# Tuning a minibinder against a Rhizobium putative quinol monooxygenase

The surface covered by this binder is mostly helical, with a strand along one edge. It mixes hydrophobic and charged side chains with exposed backbone groups, and belongs to a putative quinol monooxygenase from Rhizobium. All structures and binding outcomes described here were computed, and none was measured.

Target sequence: MIYVIAHLKTHPGKGAEVVSDAAPLIAGTRKEAGCIFYDLYQKPGEPDTLVFVSQWESREALEAHFAEPHIVAFQKATAELVADGRIEVVHSDKVEVL

Starting minibinder, 94 residues: GRRFASTEEAVAVAARAIRESFREEGFTDRQSRRVFRFYFRQASPEALALVLYRQLPGEGGVSLEDLEEAVEALFERLEEEGDFDRFYEEVIAQ

Backbone model:
Amino acid sequence: MIYVIAHLKTHPGKGAEVVSDAAPLIAGTRKEAGCIFYDLYQKPGEPDTLVFVSQWESREALEAHFAEPHIVAFQKATAELVADGRIEVVHSDKVEVL
Amino acid sequence: GRRFASTEEAVAVAARAIRESFREEGFTDRQSRRVFRFYFRQASPEALALVLYRQLPGEGGVSLEDLEEAVEALFERLEEEGDFDRFYEEVIAQ
């Protein structure tokens, strides 16, 4: 079981545009084999700070996701809008729901 | 085991694949640099190899396995260099 946290910082004032550009990415990703969920969040009061939170059945599913055409399209569309990004891959043996 | 006679050969194969794939898709130099930086810093050489393989002509050229080795060699070179923008200009764009 794998959680992925993708942190994304846009150039000033570009947050809403990146959110809009992410719509095809989100829709395409949710149809992928092994995608459990895939969500984008915008930080309140900091519209240029975004985070993707997702869960994947396996590392193999995650690797296939990175090669999907909607990933390349998103990177192309946001090439001059995104200032920085970082992806954390969390391998979990157990998830406890409170 | 290596599939190429030298690291320089492997790097050249990967660099050509990047240039050809992104040019055929209508990417500007800035867009190509951003996409490659994403795979280098945030994704993986395996993911990039698959992207390139899917976009390249299906002639009897480089197999996915060979492309994976070529892209891995490129990534090792970038790690040793440390200066991504200089390496991109000198090896990928040129």

In the starting model, binder helix 2 lay across the target from Phe66 to Ile87, while helix 3 sat beside target Glu63 and Ala67. Each mutant was made from the running best and compared with it. Mutations always refer to the binder.

## 1. Gln31Tyr

Gln31Tyr was expected to be a much weaker binder. The original glutamine, in helix 2, hydrogen-bonded to the backbone of target Lys76 and lay against Lys76 and Ala79. The mutant could not be placed reliably on the target, perhaps because a bulky ring suited this close approach poorly.

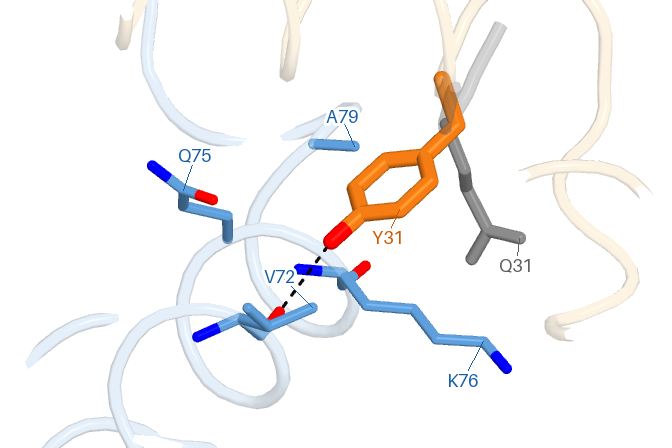
Gln31Tyr beside target Val72, Gln75, Lys76 and Ala79, with the old side chain gray, the new one orange and target residues blue. The close-ups each come from a single predicted structure, whose polar contacts are dashed; only those that persist from model to model count as bonds in the text.

## 2. Gln42Asn

Predicted affinity rose with Gln42Asn, which became the running best. Shortening this helix 2 amide exchanged contact with target Gly85, including a backbone hydrogen bond, for contact with Ile87. The new packing may have helped, though the contacts alone did not explain why it outweighed the lost bond.

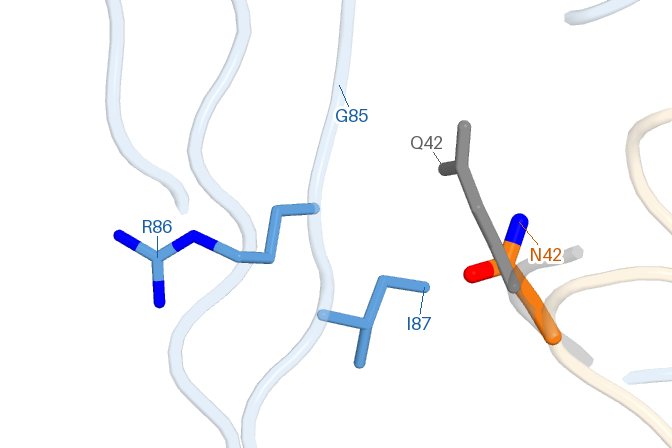
Gln42Asn with target Gly85, Arg86 and Ile87.

## 3. Phe27Met

Phe27Met brought a predicted gain and was carried forward alongside Asn42. From the loop before helix 2, phenylalanine had touched target Val72 and Lys76, whereas methionine touched only Lys76. A flexible chain may have fitted the lysine's hydrocarbon stem more comfortably than a rigid ring.

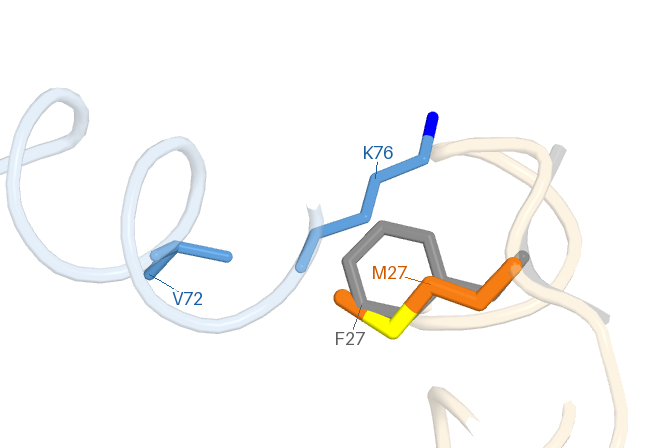
Phe27Met with target Val72 and Lys76.

## 4. Met27Phe/Arg30Ala/Gln31Glu/Gln55Ala

This combination was predicted to be severely damaging, and its position on the target was uncertain. It restored the ring at 27, removed the arginine that paired with target Glu80, and trimmed Gln55, which only grazed Val72. Glu31, normally charged, also could not donate glutamine's hydrogen bond to the Lys76 backbone. No single mutation could be blamed.

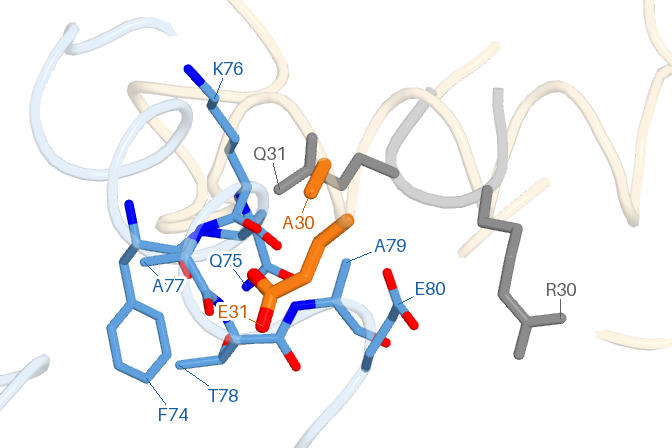
Gln31Glu and Arg30Ala near target Lys76, Ala79 and Glu80, with the mutant laid onto the earlier pose.

## 5. Val51Met

Val51Met was computed to be unfavorable. Both side chains reached from helix 3 to target Ala67 and Val72, so the extra length found no new partner. Binder Arg54 gained a salt bridge to target Glu68, but binder Arg41 lost a hydrogen bond to the Gly85 backbone. The longer chain may have disturbed the seating of the helices.

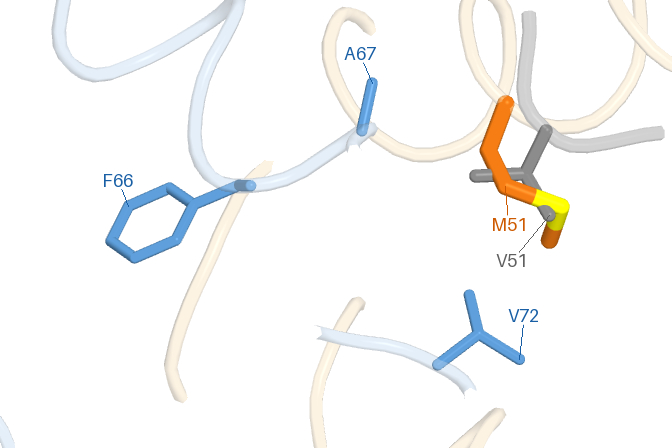
Val51Met with target Phe66, Ala67 and Val72.

## 6. Gln31His

Predicted affinity fell with Gln31His. Histidine kept the hydrogen bond to the target Lys76 backbone and the contact with Ala79, but no longer nestled against Lys76. Binder Phe22 and Ser44 gained contacts, while binder Glu25 and Tyr39 lost hydrogen bonds to target Lys76 and Phe66. Glutamine's shape apparently mattered as well as its ability to donate a bond.

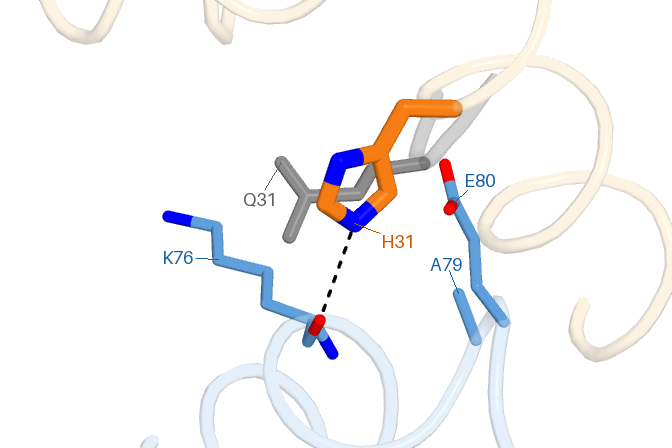
Gln31His with target Lys76, Ala79 and Glu80.

## 7. Arg30Ala/Phe38Ile/Leu50Phe/Gln55Lys

A large predicted loss followed these mutations, and the binder shifted. Phe38, in helix 2, had nestled among target Phe66, Ile71, Gln75 and Ile87; isoleucine met Val82 and Asp84 instead. Ala30 gave up the Glu80 salt bridge, Phe50 reached Glu63 as well as Ala67, and Lys55 stayed peripheral. Binder Gln31 and Tyr39 lost their hydrogen bonds to the target backbone. Vacating the hydrophobic patch was a plausible cause, though not an isolated one.

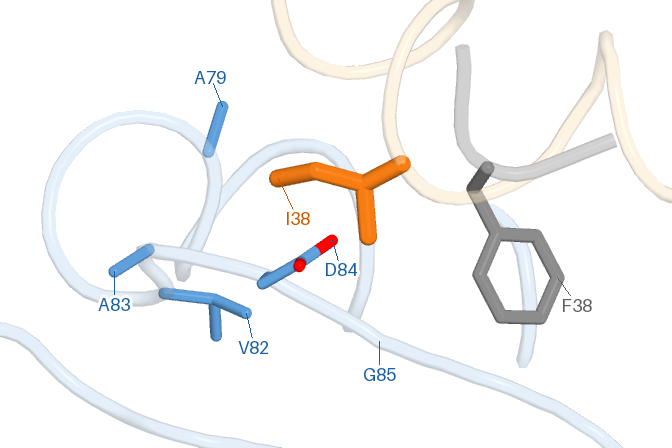
Phe38Ile near target Val82, Asp84 and Gly85, with the old binder laid onto the new pose.

## 8. Phe38Val

Phe38Val alone was expected to be a far weaker binder. Valine left the phenylalanine's patch and touched only target Val82. The binder slid into new contacts, losing the hydrogen bonds from its Gln31, Tyr39 and Arg41 to the target backbone. This suggested that the ring held the whole interface in register, which a small hydrophobic group could not do.

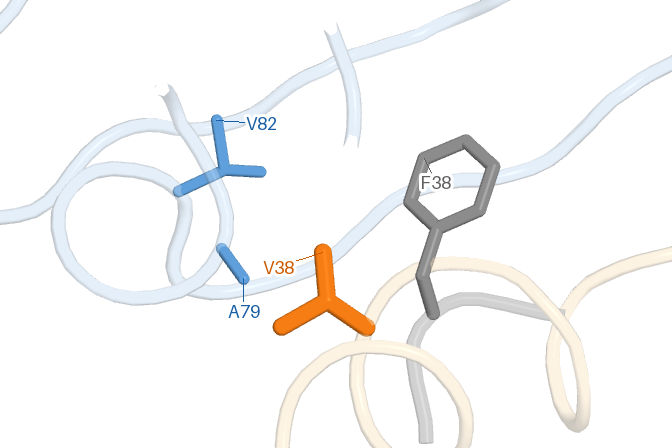
Phe38Val near target Ala79 and Val82, with the old binder laid onto the new pose.

## 9. Met27Leu/Arg34Lys/Tyr39Phe/Asn42Met

Together these mutations were computed to be strongly unfavorable. Leu27 still touched target Lys76, and Met42 met Gly85 and Ile87. In helix 2, Lys34 traded arginine's contacts with Val82 for a bond to the Ala79 backbone and a salt bridge to Glu80. Phe39, lacking a hydroxyl, kept Val72 but lost Phe66 and its backbone hydrogen bond. Binder Glu25 and Gln31 also lost their bonds to the Lys76 backbone. New salt bridges, including one from Glu25 to Lys76, apparently could not compensate.

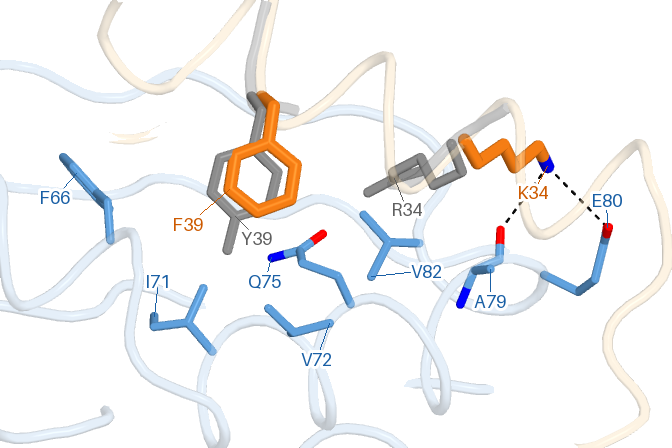
Arg34Lys and Tyr39Phe with target Phe66, Val72, Ala79, Glu80 and Val82.

## 10. Glu25Leu/Arg34His/Val35Thr/Leu78Ala

This set was predicted to be advantageous, and all of it entered the running best. His34 gave up target Val82, kept Ala79, and both touched and hydrogen-bonded to Gln75. Thr35, close to valine in shape, stayed against Gln75. Leu25, in helix 1, retained the bond to Lys76, which came from the binder's main chain. Position 78, in helix 4, had no lasting target contact before or after. The new Gln75 bond offered a possible explanation, but His34 was never tested alone.

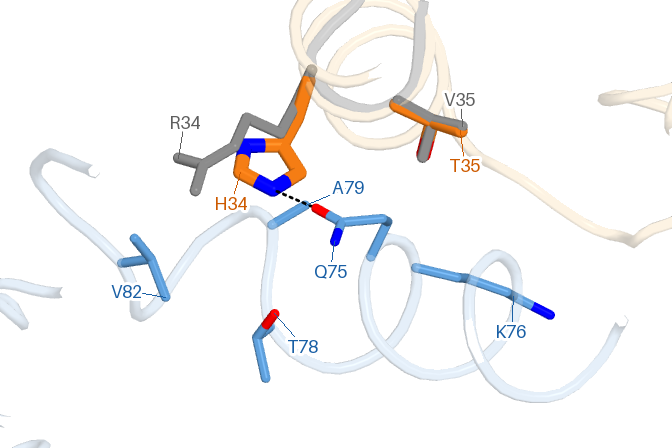
Arg34His and Val35Thr with target Gln75, Lys76, Ala79 and Val82.

## 11. Tyr39Ile

Predicted affinity fell sharply with Tyr39Ile. Tyrosine had lain against target Phe66 and Val72 and hydrogen-bonded to the Phe66 backbone; isoleucine scarcely reached either. Binder Thr35 and Asn42 picked up contacts with those residues, but Asn42 left target Ile87, Ser44 lost its bond to Glu63, and Leu50 left Ala67. The position seemed to need both the ring's reach and its polar tip.

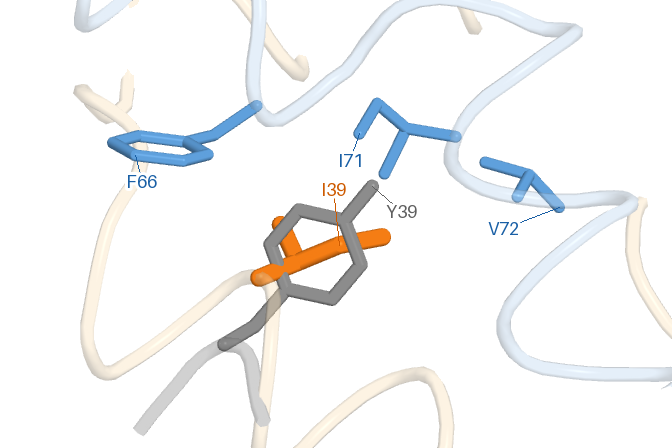
Tyr39Ile with target Phe66, Ile71 and Val72.

## 12. His34Gln/Phe38Leu/Tyr39Leu/Val51Leu

The outcome here was a large predicted loss. Gln34 kept target Ala79 but lost Gln75. Leu38 retained Phe66 and Gln75 without reaching Ile71 or Ile87, Leu39 met only Ala67, and Leu51 merely brushed Ala67 and Val72. Binder Ser44 again lost its bond to target Glu63. Leucines probably filled the aromatic positions poorly, although the mutations could not be judged separately.

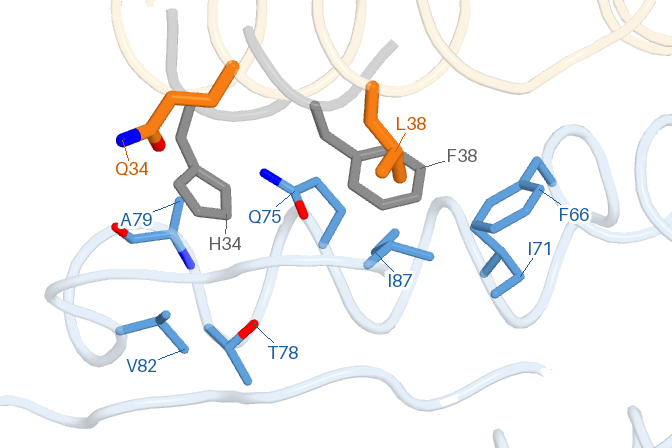
Phe38Leu and His34Gln with target Phe66, Ile71, Gln75, Ala79 and Ile87.

## 13. Leu25Phe/Gln31Asn/Phe38Ser/Tyr39Phe

This mutant was expected to be a much weaker binder, and no dependable docking emerged. It enlarged residue 25, shortened the amide that reached the target Lys76 backbone, put a small polar group in the hydrophobic patch, and removed the hydroxyl that bonded to Phe66. Several supports were probably weakened at once.

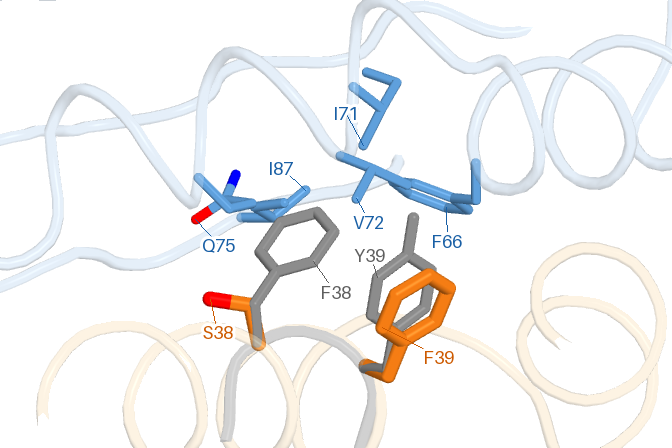
Tyr39Phe and Phe38Ser near target Phe66, Ile71, Val72 and Ile87, with the mutant laid onto the earlier pose.

## 14. Thr35Pro

Thr35Pro was predicted to be highly damaging. Proline still touched target Gln75, but binder Gln31 lost its hold on target Lys76, and binder Tyr39 left Val72. Proline lacks the backbone NH that would bond to residue 31, so it probably distorted helix 2 between these two positions.

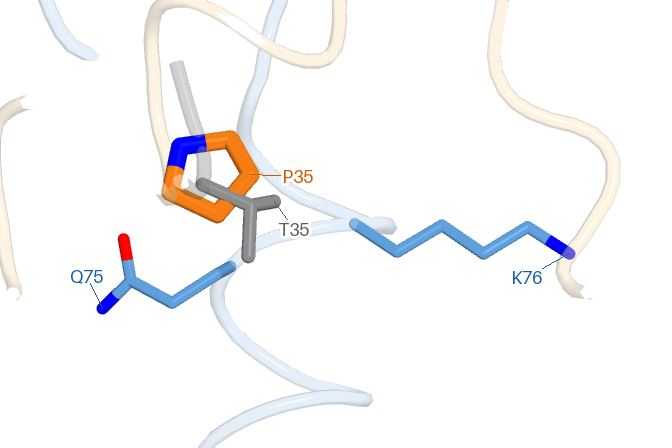
Thr35Pro with target Gln75 and Lys76.

## 15. Thr35Ile

Thr35Ile was computed to be unfavorable. The larger side chain touched target Lys76 as well as Gln75, yet binder Tyr39, one turn along, lost contact with target Val72. Since valine had served here earlier, extra bulk was a likelier cause than the missing hydroxyl.

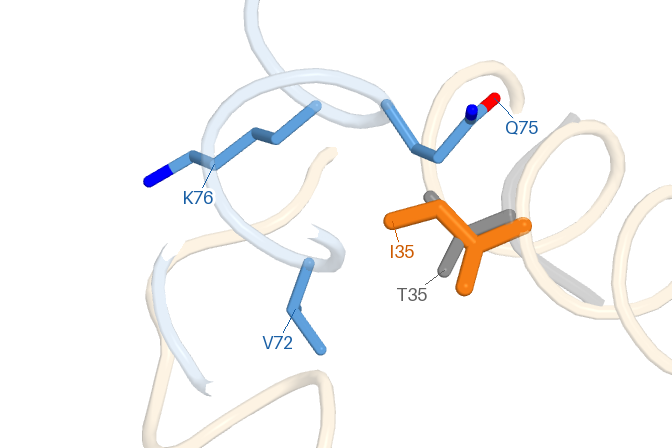
Thr35Ile with target Val72, Gln75 and Lys76.

## 16. Asn42Tyr

Asn42Tyr was predicted to be tolerated, with essentially no change, and Asn42 was retained. Tyrosine kept target Ile87, added Arg86 and hydrogen-bonded to the Gly85 backbone, while binder Ala47 gained contact with target Phe66. The strand edge appeared to have room for a ring, but the added contacts brought no predicted benefit.

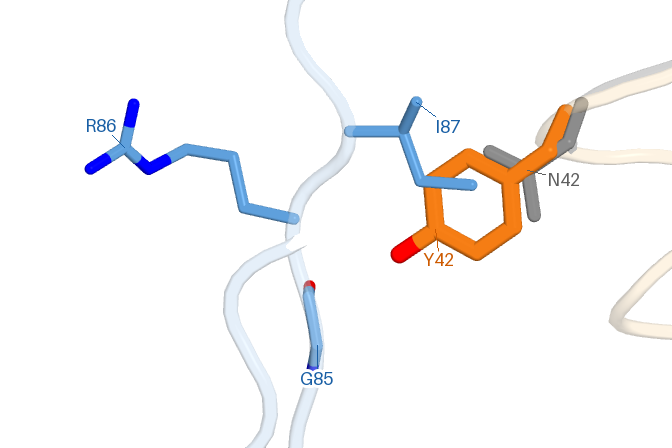
Asn42Tyr with target Gly85, Arg86 and Ile87.

## 17. Gln31Leu/Phe38Tyr/Ala43Val/Arg54Gln

Predicted affinity fell steeply, and the binding arrangement was left unresolved. Leu31 could not supply a side-chain hydrogen bond to target Lys76, and Tyr38 added a hydroxyl to a ring in largely nonpolar surroundings. Val43 enlarged a loop residue touching Phe66, while Gln54 shortened the helix 3 side chain bonded to the Ala67 backbone. Any of these could have contributed.

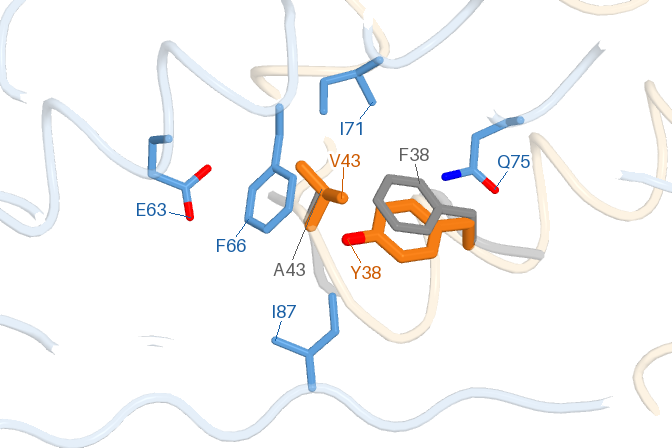
Phe38Tyr and Ala43Val near target Phe66, Ile71, Gln75 and Ile87, with the mutant laid onto the earlier pose.

## 18. Met27Phe/Arg30Lys/Arg41Gly/Ser44Gly

These mutations were computed to be very unfavorable, with no trustworthy model of the complex. Phe27 reversed an earlier predicted gain, and Gly44 removed the loop hydroxyl available to target Glu63. Arg30 and Arg41 had by now only skimmed the target, near Glu80 and Asp84 respectively. The glycines may also have loosened the end of helix 2 and the following loop.

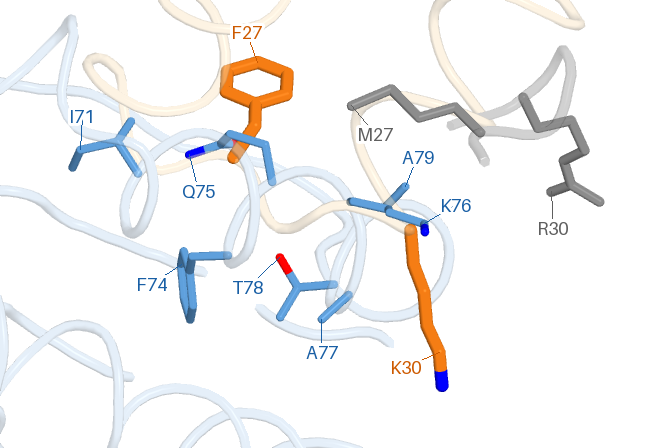
Arg30Lys and Met27Phe near target Gln75, Lys76 and Ala79, with the mutant laid onto the earlier pose.

## 19. Met27Thr/Arg30Phe/Arg41Asp/Ala47Leu

A large predicted loss accompanied this set, which could not be positioned with confidence. Thr27 shortened the side chain touching target Lys76. Phe30 removed a positive charge near Glu80, and Asp41 put a negative one near Asp84. In helix 3, Leu47 added bulk where alanine had lightly touched Glu63, Phe66 and Ala67. Repulsion and crowding were both possible causes.

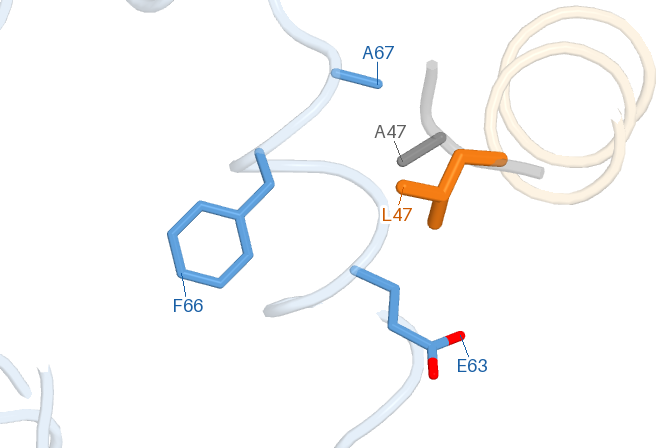
Ala47Leu with target Glu63, Phe66 and Ala67.

## The final design

The best design overall was mutant 10, which carried Glu25Leu/Phe27Met/Arg34His/Val35Thr/Gln42Asn/Leu78Ala relative to the start. It was expected to be a much stronger binder than the starting design, and its interface was modelled with confidence.

Final sequence: GRRFASTEEAVAVAARAIRESFRELGMTDRQSRHTFRFYFRNASPEALALVLYRQLPGEGGVSLEDLEEAVEALFERAEEEGDFDRFYEEVIAQ

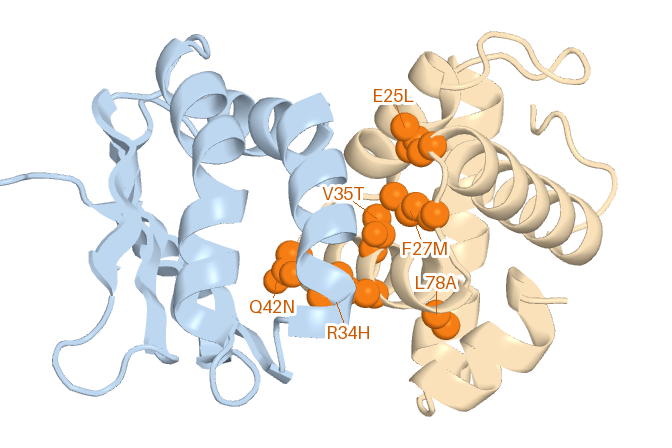
The final complex, with the target pale blue, the binder pale orange and side chains that differ from the start as orange spheres.

## What this target wants from a binder

The predictions favored an interface carried by helix 2. Phe38 covered the patch formed by target Phe66, Ile71, Gln75 and Ile87, Tyr39 combined ring packing with a hydrogen bond to the Phe66 backbone, and Gln31 reached the Lys76 backbone. Every mutant altering one of these three binder residues gave a predicted loss.

Around them, the predictions favored flexible methionine over phenylalanine at 27, a compact residue at 35, valine over methionine at 51, and asparagine or tyrosine at 42. His34, bonded to target Gln75, had support only as part of a group. Ser44 and Arg54 supplied further hydrogen bonds, to target Glu63 and Ala67, but were not tested individually.

The changes to avoid, by these predictions, were small aliphatic replacements for the central rings, rings at 31, proline within helix 2, and added bulk at 35 or 51. Extra contacts and salt bridges were poor guides to predicted affinity, especially when they came at the expense of hydrogen bonds to the target backbone.